# Mutating a minibinder against selenocysteine-specific elongation factor

The target is the selenocysteine-specific elongation factor of Gammaproteobacteria.

Target sequence: MWDKVDALLGDEPWWVRDLAKETGEEEQAMRQLLRSAAQQGLVTAILKDRYYRNDRLQTFADLIRELDQTHGATNAADFRDRLGVGRKLAIQILEYFDKTGFTRRRGNDHLLRDKALFTPSR

Starting binder: SSPKEELVRLLIEAVRTEDDKEEDRLIDKIVEIAKKHPDEAAEVLEKLIIETIPIYLAVKLAKKMPKEVAARMKNLADEYPELAEALQ

Backbone model:
Amino acid sequence: MWDKVDALLGDEPWWVRDLAKETGEEEQAMRQLLRSAAQQGLVTAILKDRYYRNDRLQTFADLIRELDQTHGATNAADFRDRLGVGRKLAIQILEYFDKTGFTRRRGNDHLLRDKALFTPSR
Amino acid sequence: SSPKEELVRLLIEAVRTEDDKEEDRLIDKIVEIAKKHPDEAAEVLEKLIIETIPIYLAVKLAKKMPKEVAARMKNLADEYPELAEALQ
Repeated sequence: MWDKVDALLGDEPWWVRDLAKETGEEEQAMRQLLRSAAQQGLVTAILKDRYYRNDRLQTFADLIRELDQTHGATNAADFRDRLGVGRKLAIQILEYFDKTGFTRRRGNDHLLRDKALFTPSR
Repeated sequence: SSPKEELVRLLIEAVRTEDDKEEDRLIDKIVEIAKKHPDEAAEVLEKLIIETIPIYLAVKLAKKMPKEVAARMKNLADEYPELAEALQ
């Protein structure tokens, strides 16, 4: 089952319900598979049941560092425009990083906090 | 279905939709149920709000909720600094 999911994930976020539908698997079985993959460090839920590959998530962390360095913060509109995604998804990604402590929300900006989190892979 | 089950269903769909008009329509339905069943609405929201419901949606909901429900949502802020910041 993982091989099918791995082939589908790509660079886009996936809801468990949509992965289950696309693979023909039961939703609860898919949920357990993705929880297991997350424990192995392969994927991350940015919100319950919505997953990115960890290597894709790392590119968001790298962009947040870049925007913080060049603009002093990351705001959702700049983040959205750089990623080419919708407003809702951009906010969901940034709120995930707030939860981890990588960033801290201040009004409409997200400021780097724990810079050691999400260190780029070697 | 029970008010709790309906609230969970509507909240999940509000989180999933990419259509702002559909999101607002779902929020209005959720608020309508919460007016009739405030304790059940507060219990559902207390369970779901950080893990399942993103903070921006929790803020939109809190602004429209009955006072009893909004107060219980604000009590969560003591445990979730990101929610506290957003609700100010």

Every structure and binding outcome here is predicted, not measured.

## Trial 1: E13L, V15S, E85K

The binder's E13 forms a salt bridge with target R17, V15 touches target W15 and K88, and E85 rests against target R105. Do these mutations strengthen predicted binding?

No, it gets much weaker, and no reliable pose emerges. Losing a charge pair and a nonpolar contact may both contribute. The starting binder remains the parent sequence.

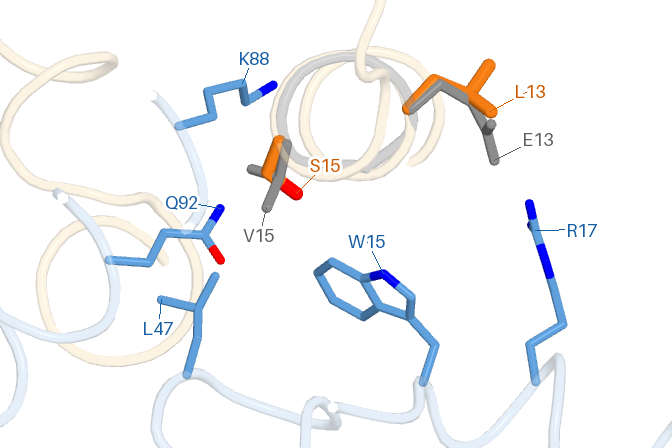
V15S and E13L overlaid on the parent's pose, with old side chains gray, new ones orange, and target residues including W15, R17 and K88 blue. Here and below, any dashes link polar atoms that lie close in one sampled model; the text counts only contacts that most of the models share.

## Trial 2: R16D, P54S, A86K

Binder R16 lies against target W15 and R17 and pairs with D18. Binder P54 meets target L47, while A86 grazes target R105. Is predicted binding up, down or flat?

Sharply down, with no dependable pose. One possible cause is repulsion between the new aspartate and target D18.

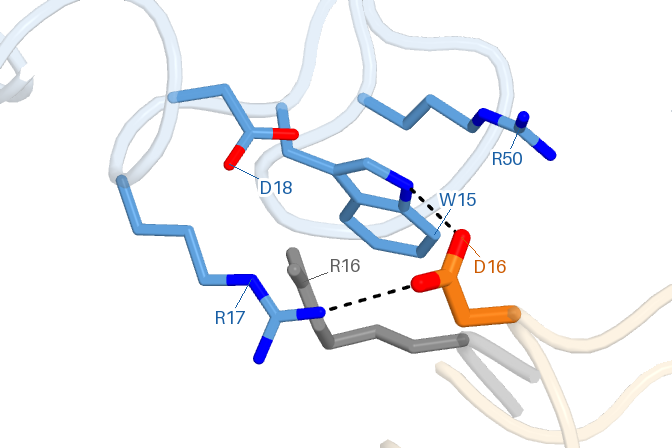
R16D with target W15, R17, D18 and R50.

## Trial 3: R16A, E23F, I50V

Binder R16 and E23 form salt bridges with target D18 and K88, and binder I50 contacts target K99. Does modelled binding fall?

Yes, steeply, and the binder's placement becomes uncertain. Neither alanine nor phenylalanine can keep a salt bridge, which may explain the loss.

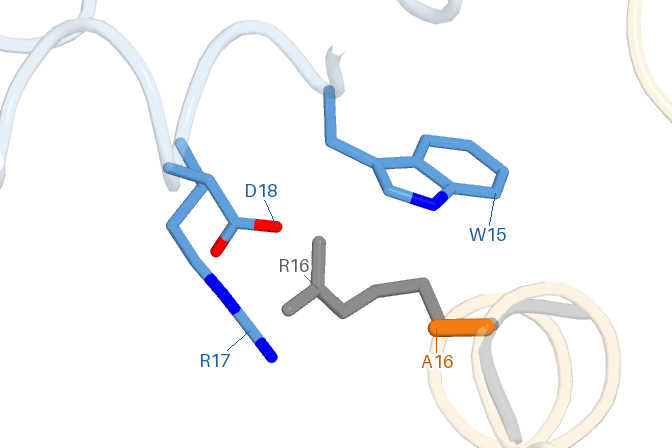
R16A overlaid on the parent's pose, with target W15, R17 and D18.

## Trial 4: V15Y, R16M

Binder V15 and R16 both lean on target W15. Is predicted binding preserved?

No, it is greatly reduced, leaving no trustworthy pose. Tyrosine may be too bulky here, and methionine lacks the charge to pair with target D18.

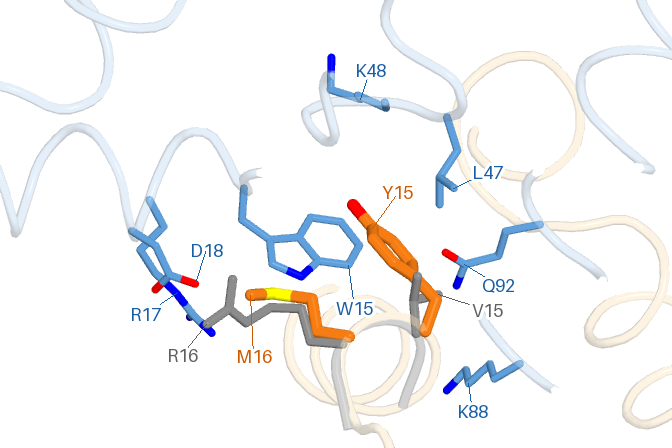
V15Y and R16M with target residues including W15, R17 and D18.

## Trial 5: E18D, T52I, R72K

Binder E18 pairs with target R50, T52 brushes target L47 and K48, and R72 has no consistent partner. Is the variant expected to hold more tightly?

No, far more loosely, and its pose is unresolved. Aspartate keeps glutamate's charge but shortens its reach, which could matter, though so could the other mutations.

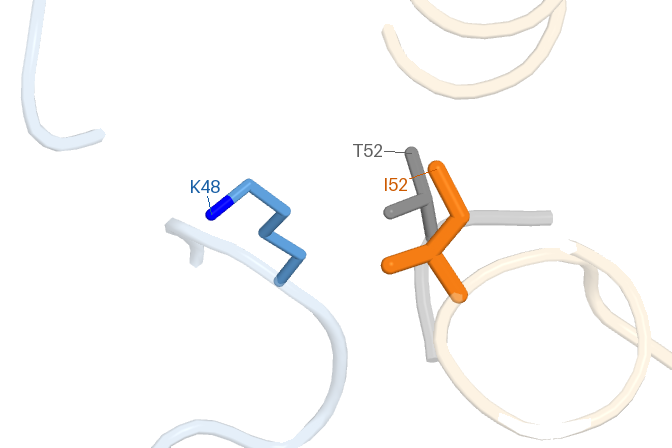
T52I with target K48.

## Trial 6: T17A, E82H

The backbone of binder T17 hydrogen-bonds to target K88, and binder E82 sits against target D98. Which way does computed binding move?

Down. Alanine retains the backbone atoms for that bond, and without a reliable pose the cause is unclear.

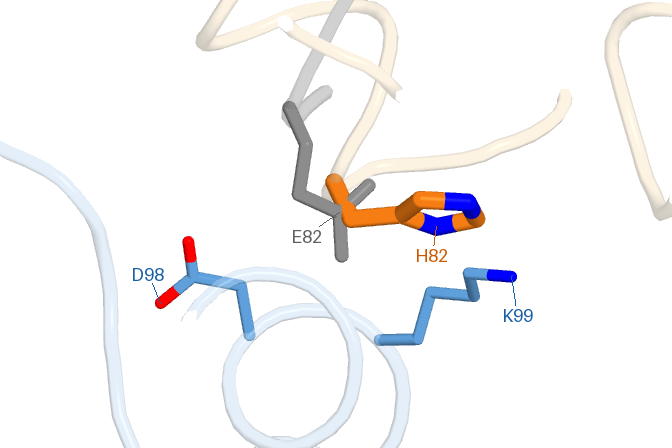
E82H with target D98 and K99.

## Trial 7: E13L, E18F

Binder E13 and E18 pair with target R17 and R50. Does predicted binding drop with hydrophobic residues in their place?

Yes, a long way, and no convincing complex forms. Removing two acids that face arginines plausibly costs electrostatic attraction.

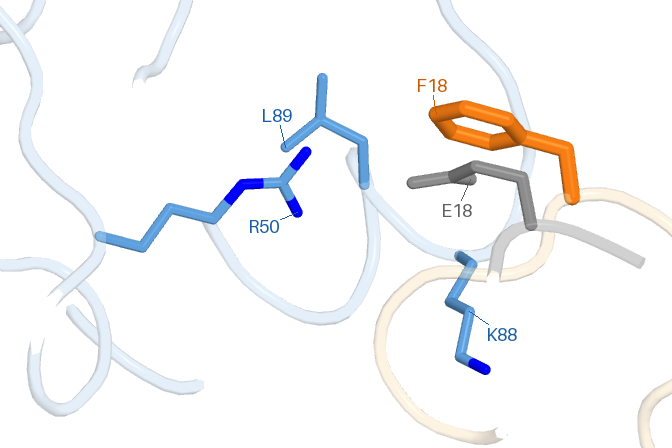
E18F with target R50, K88 and L89.

## Trial 8: A14D, E82D

Binder A14 hydrogen-bonds through its backbone to target K88, while binder E82 touches target D98. Does modelled binding survive the two aspartates?

It survives and improves, making this the parent sequence. Binder D14 keeps the backbone bond, and D82 sits near the like-charged target D98. Binder Y56 moves its hydrogen bond from target K88 to Q92 and settles against that glutamine, while binder E51 loses its backbone bond to target K48. Extra negative charge near K88 may help, but neither mutation is tested alone.

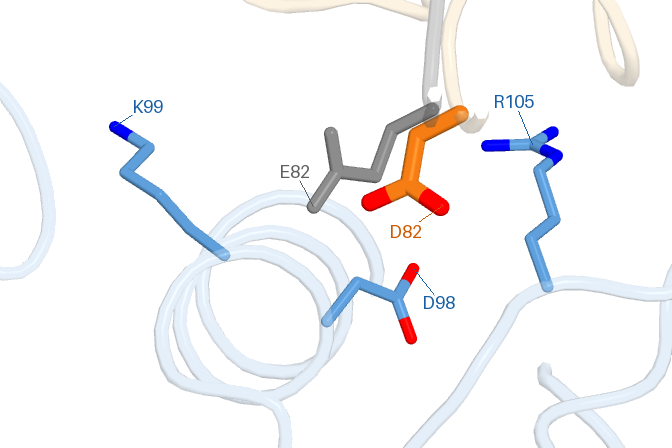
E82D with target D98, K99 and R105.

## Trial 9: R16E, D20E, Y56E

Binder R16 and D20 pair with target D18 and R87, and binder Y56 contacts target K88, I91, Q92 and E95. Do three glutamates strengthen predicted binding?

No, it weakens. Binder E16, E56 and D14 gain salt bridges to target R17, R87 and K88, respectively. However, E20 only grazes R87, the pairing with D18 goes, and binder E13 and E18 lose their bridges. The new acids seem to displace existing partners more than add to them.

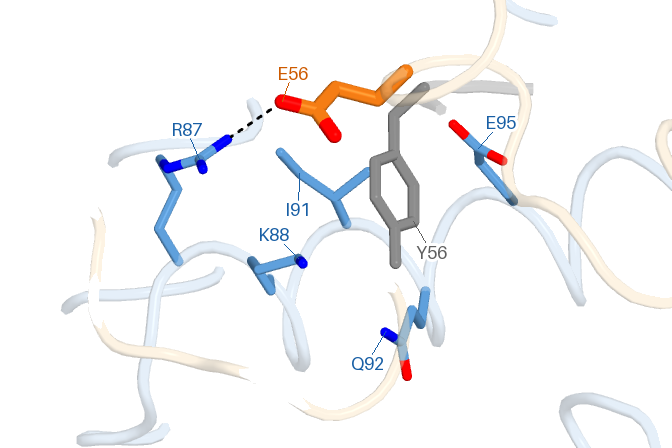
Y56E with target R87, K88, I91, Q92 and E95.

## Trial 10: E18D, P54N, Y56A

Binder E18 pairs with target R50, P54 skims target L47 and E95, and Y56 lies across target K88, I91 and Q92. Does expected binding rise, fall or hold?

It falls heavily, with no settled pose. Removing the aromatic ring probably sacrifices packing, and the shorter acid may add to the cost.

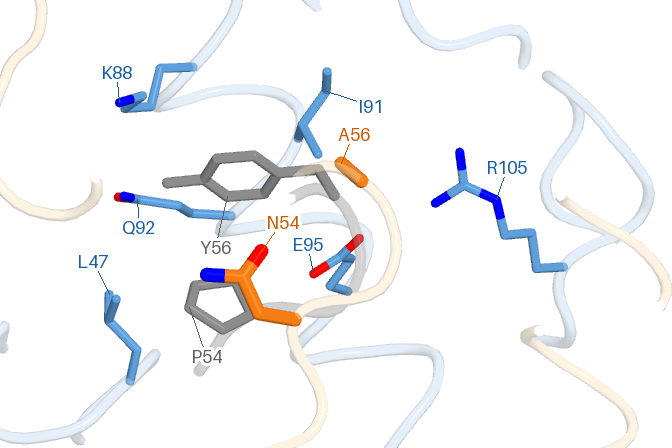
Y56A and P54N with target residues including L47, K88, I91 and Q92.

## Trial 11: V15F, E23N, D82L

Binder V15 makes a backbone bond to target K88, which binder E23 touches lightly. Binder D82 lies near target D98. Does computed binding decline?

Yes, severely, and the pose is uncertain. Any relief from separating two acids is apparently outweighed, perhaps by crowding from phenylalanine.

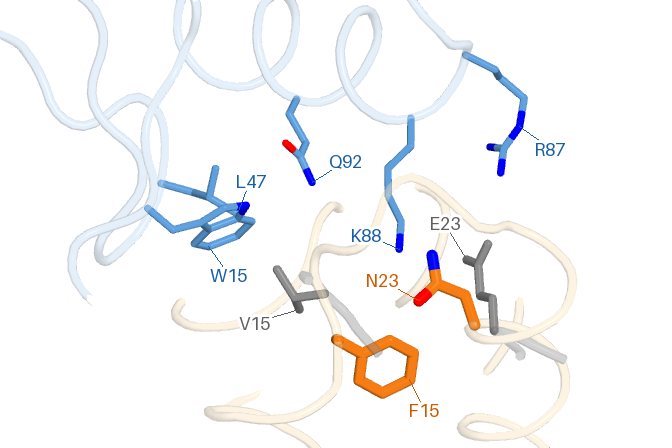
V15F and E23N overlaid on the parent's pose, with target residues including W15, R87 and K88.

## Trial 12: D14H, E18R, I55K

Binder D14 and I55 make backbone bonds to target K88 and E95, and binder E18 pairs with target R50. Is predicted binding maintained?

No, it is much reduced, with no credible placement. The binder becomes more positive, which likely suits this lysine- and arginine-rich site poorly.

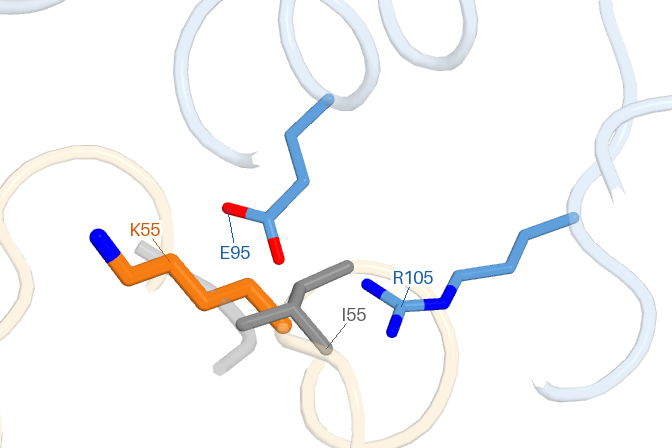
I55K with target E95 and R105.

## Trial 13: T17W, I55R, Y56H

Binder T17 bonds through its backbone to target K88, as I55 and Y56 do to target E95. Y56 also covers target I91 and Q92. Does the modelled grip tighten?

No, it loosens greatly, and no clear pose remains. Poorer packing by histidine and added positive charge are possible causes.

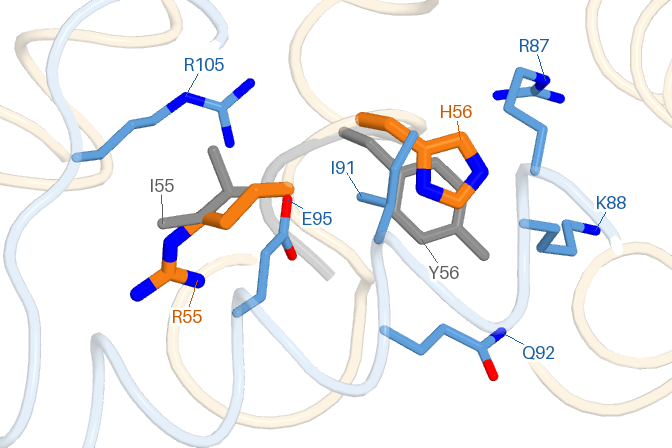
Y56H and I55R overlaid on the parent's pose, with target residues including I91, Q92 and E95.

## Trial 14: V15A, P54V, L57D

Binder V15 has a backbone bond to target K88, P54 just reaches target L47 and E95, and L57 has no lasting contact. Is predicted binding higher, lower or level?

Higher, and this becomes the parent sequence. Binder A15 bonds through its backbone to target Q92, and V54 nestles against target I91, Q92 and E95. Binder D57 and D14 both form salt bridges with target K88, which loses its contacts with binder T17 and Y56. Binder E18 leaves target R50 for G86 and the backbone of R87. Better packing and charge pairing probably contribute, though no single mutation can take the credit.

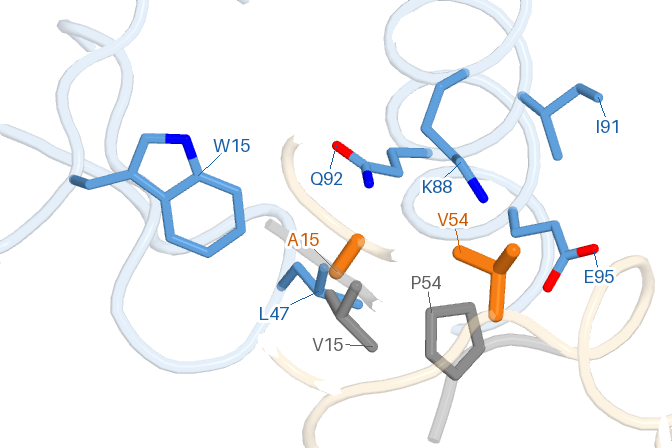
V15A and P54V with target residues including K88, I91, Q92 and E95.

## Trial 15: A15Y, I50L

Binder A15 bonds through its backbone to target Q92, and binder I50 grazes target K99. Does expected binding go down?

Yes, by a wide margin. Binder Y15 keeps the bond and reaches target L47, while L50 makes no stable contact. Binder R16 loses its packing against target R17, as V54 does against target E95. Binder E51 trades its backbone bond to target K48, present again in this parent, for a salt bridge. The large ring may nudge the interface out of position.

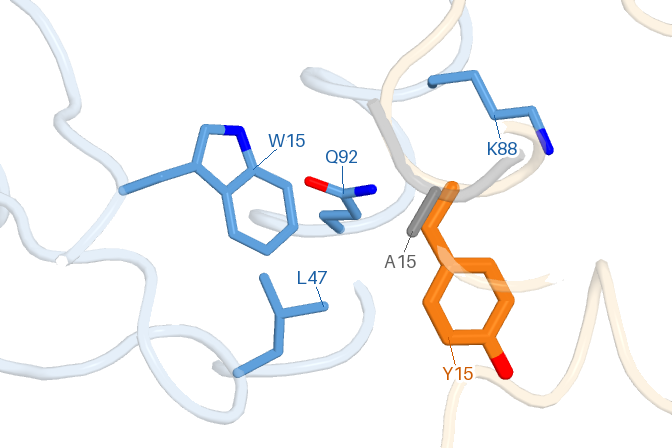
A15Y with target W15, L47, K88 and Q92.

## Trial 16: E18Q, I55R

Binder E18 hydrogen-bonds to the backbone of target R87, K88 and L89, and binder I55 rests on target E95. Is modelled binding retained?

No, it drops sharply, without a reliable pose. Glutamate suits the exposed backbone amides at the start of a helix, so neutral glutamine may hold them less well. Arginine may also disturb packing.

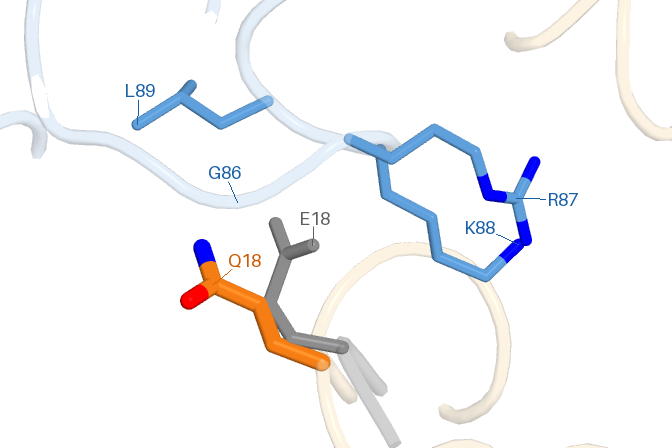
E18Q with target G86, R87, K88 and L89.

## What this target wants from a binder

The best design comes from trial 14 and carries A14D, V15A, P54V, L57D and E82D. It is predicted to bind far better than the starting binder, with a confidently modelled interface.

Final binder: SSPKEELVRLLIEDARTEDDKEEDRLIDKIVEIAKKHPDEAAEVLEKLIIETIVIYDAVKLAKKMPKEVAARMKNLADEYPDLAEALQ

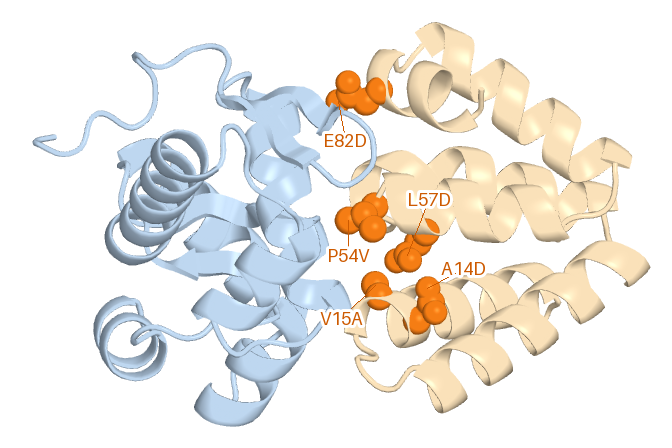
The final complex, with the target pale blue, the binder pale orange and side chains that differ from the start as orange spheres.

The predictions favor acids at binder positions 14, 23 and 57 around target K88, glutamate at 18 against the backbone of target R87 to L89, and arginine at 16 beside target W15 and D18. They also favor a small nonpolar residue at binder position 15, with valine, isoleucine and tyrosine at 54 to 56 along the target helix bearing I91, Q92 and E95.

They disfavor aromatic rings at binder position 15, positive charges at 55, and replacing R16, E18 or Y56. Because every trial combines mutations, each of these preferences remains an inference.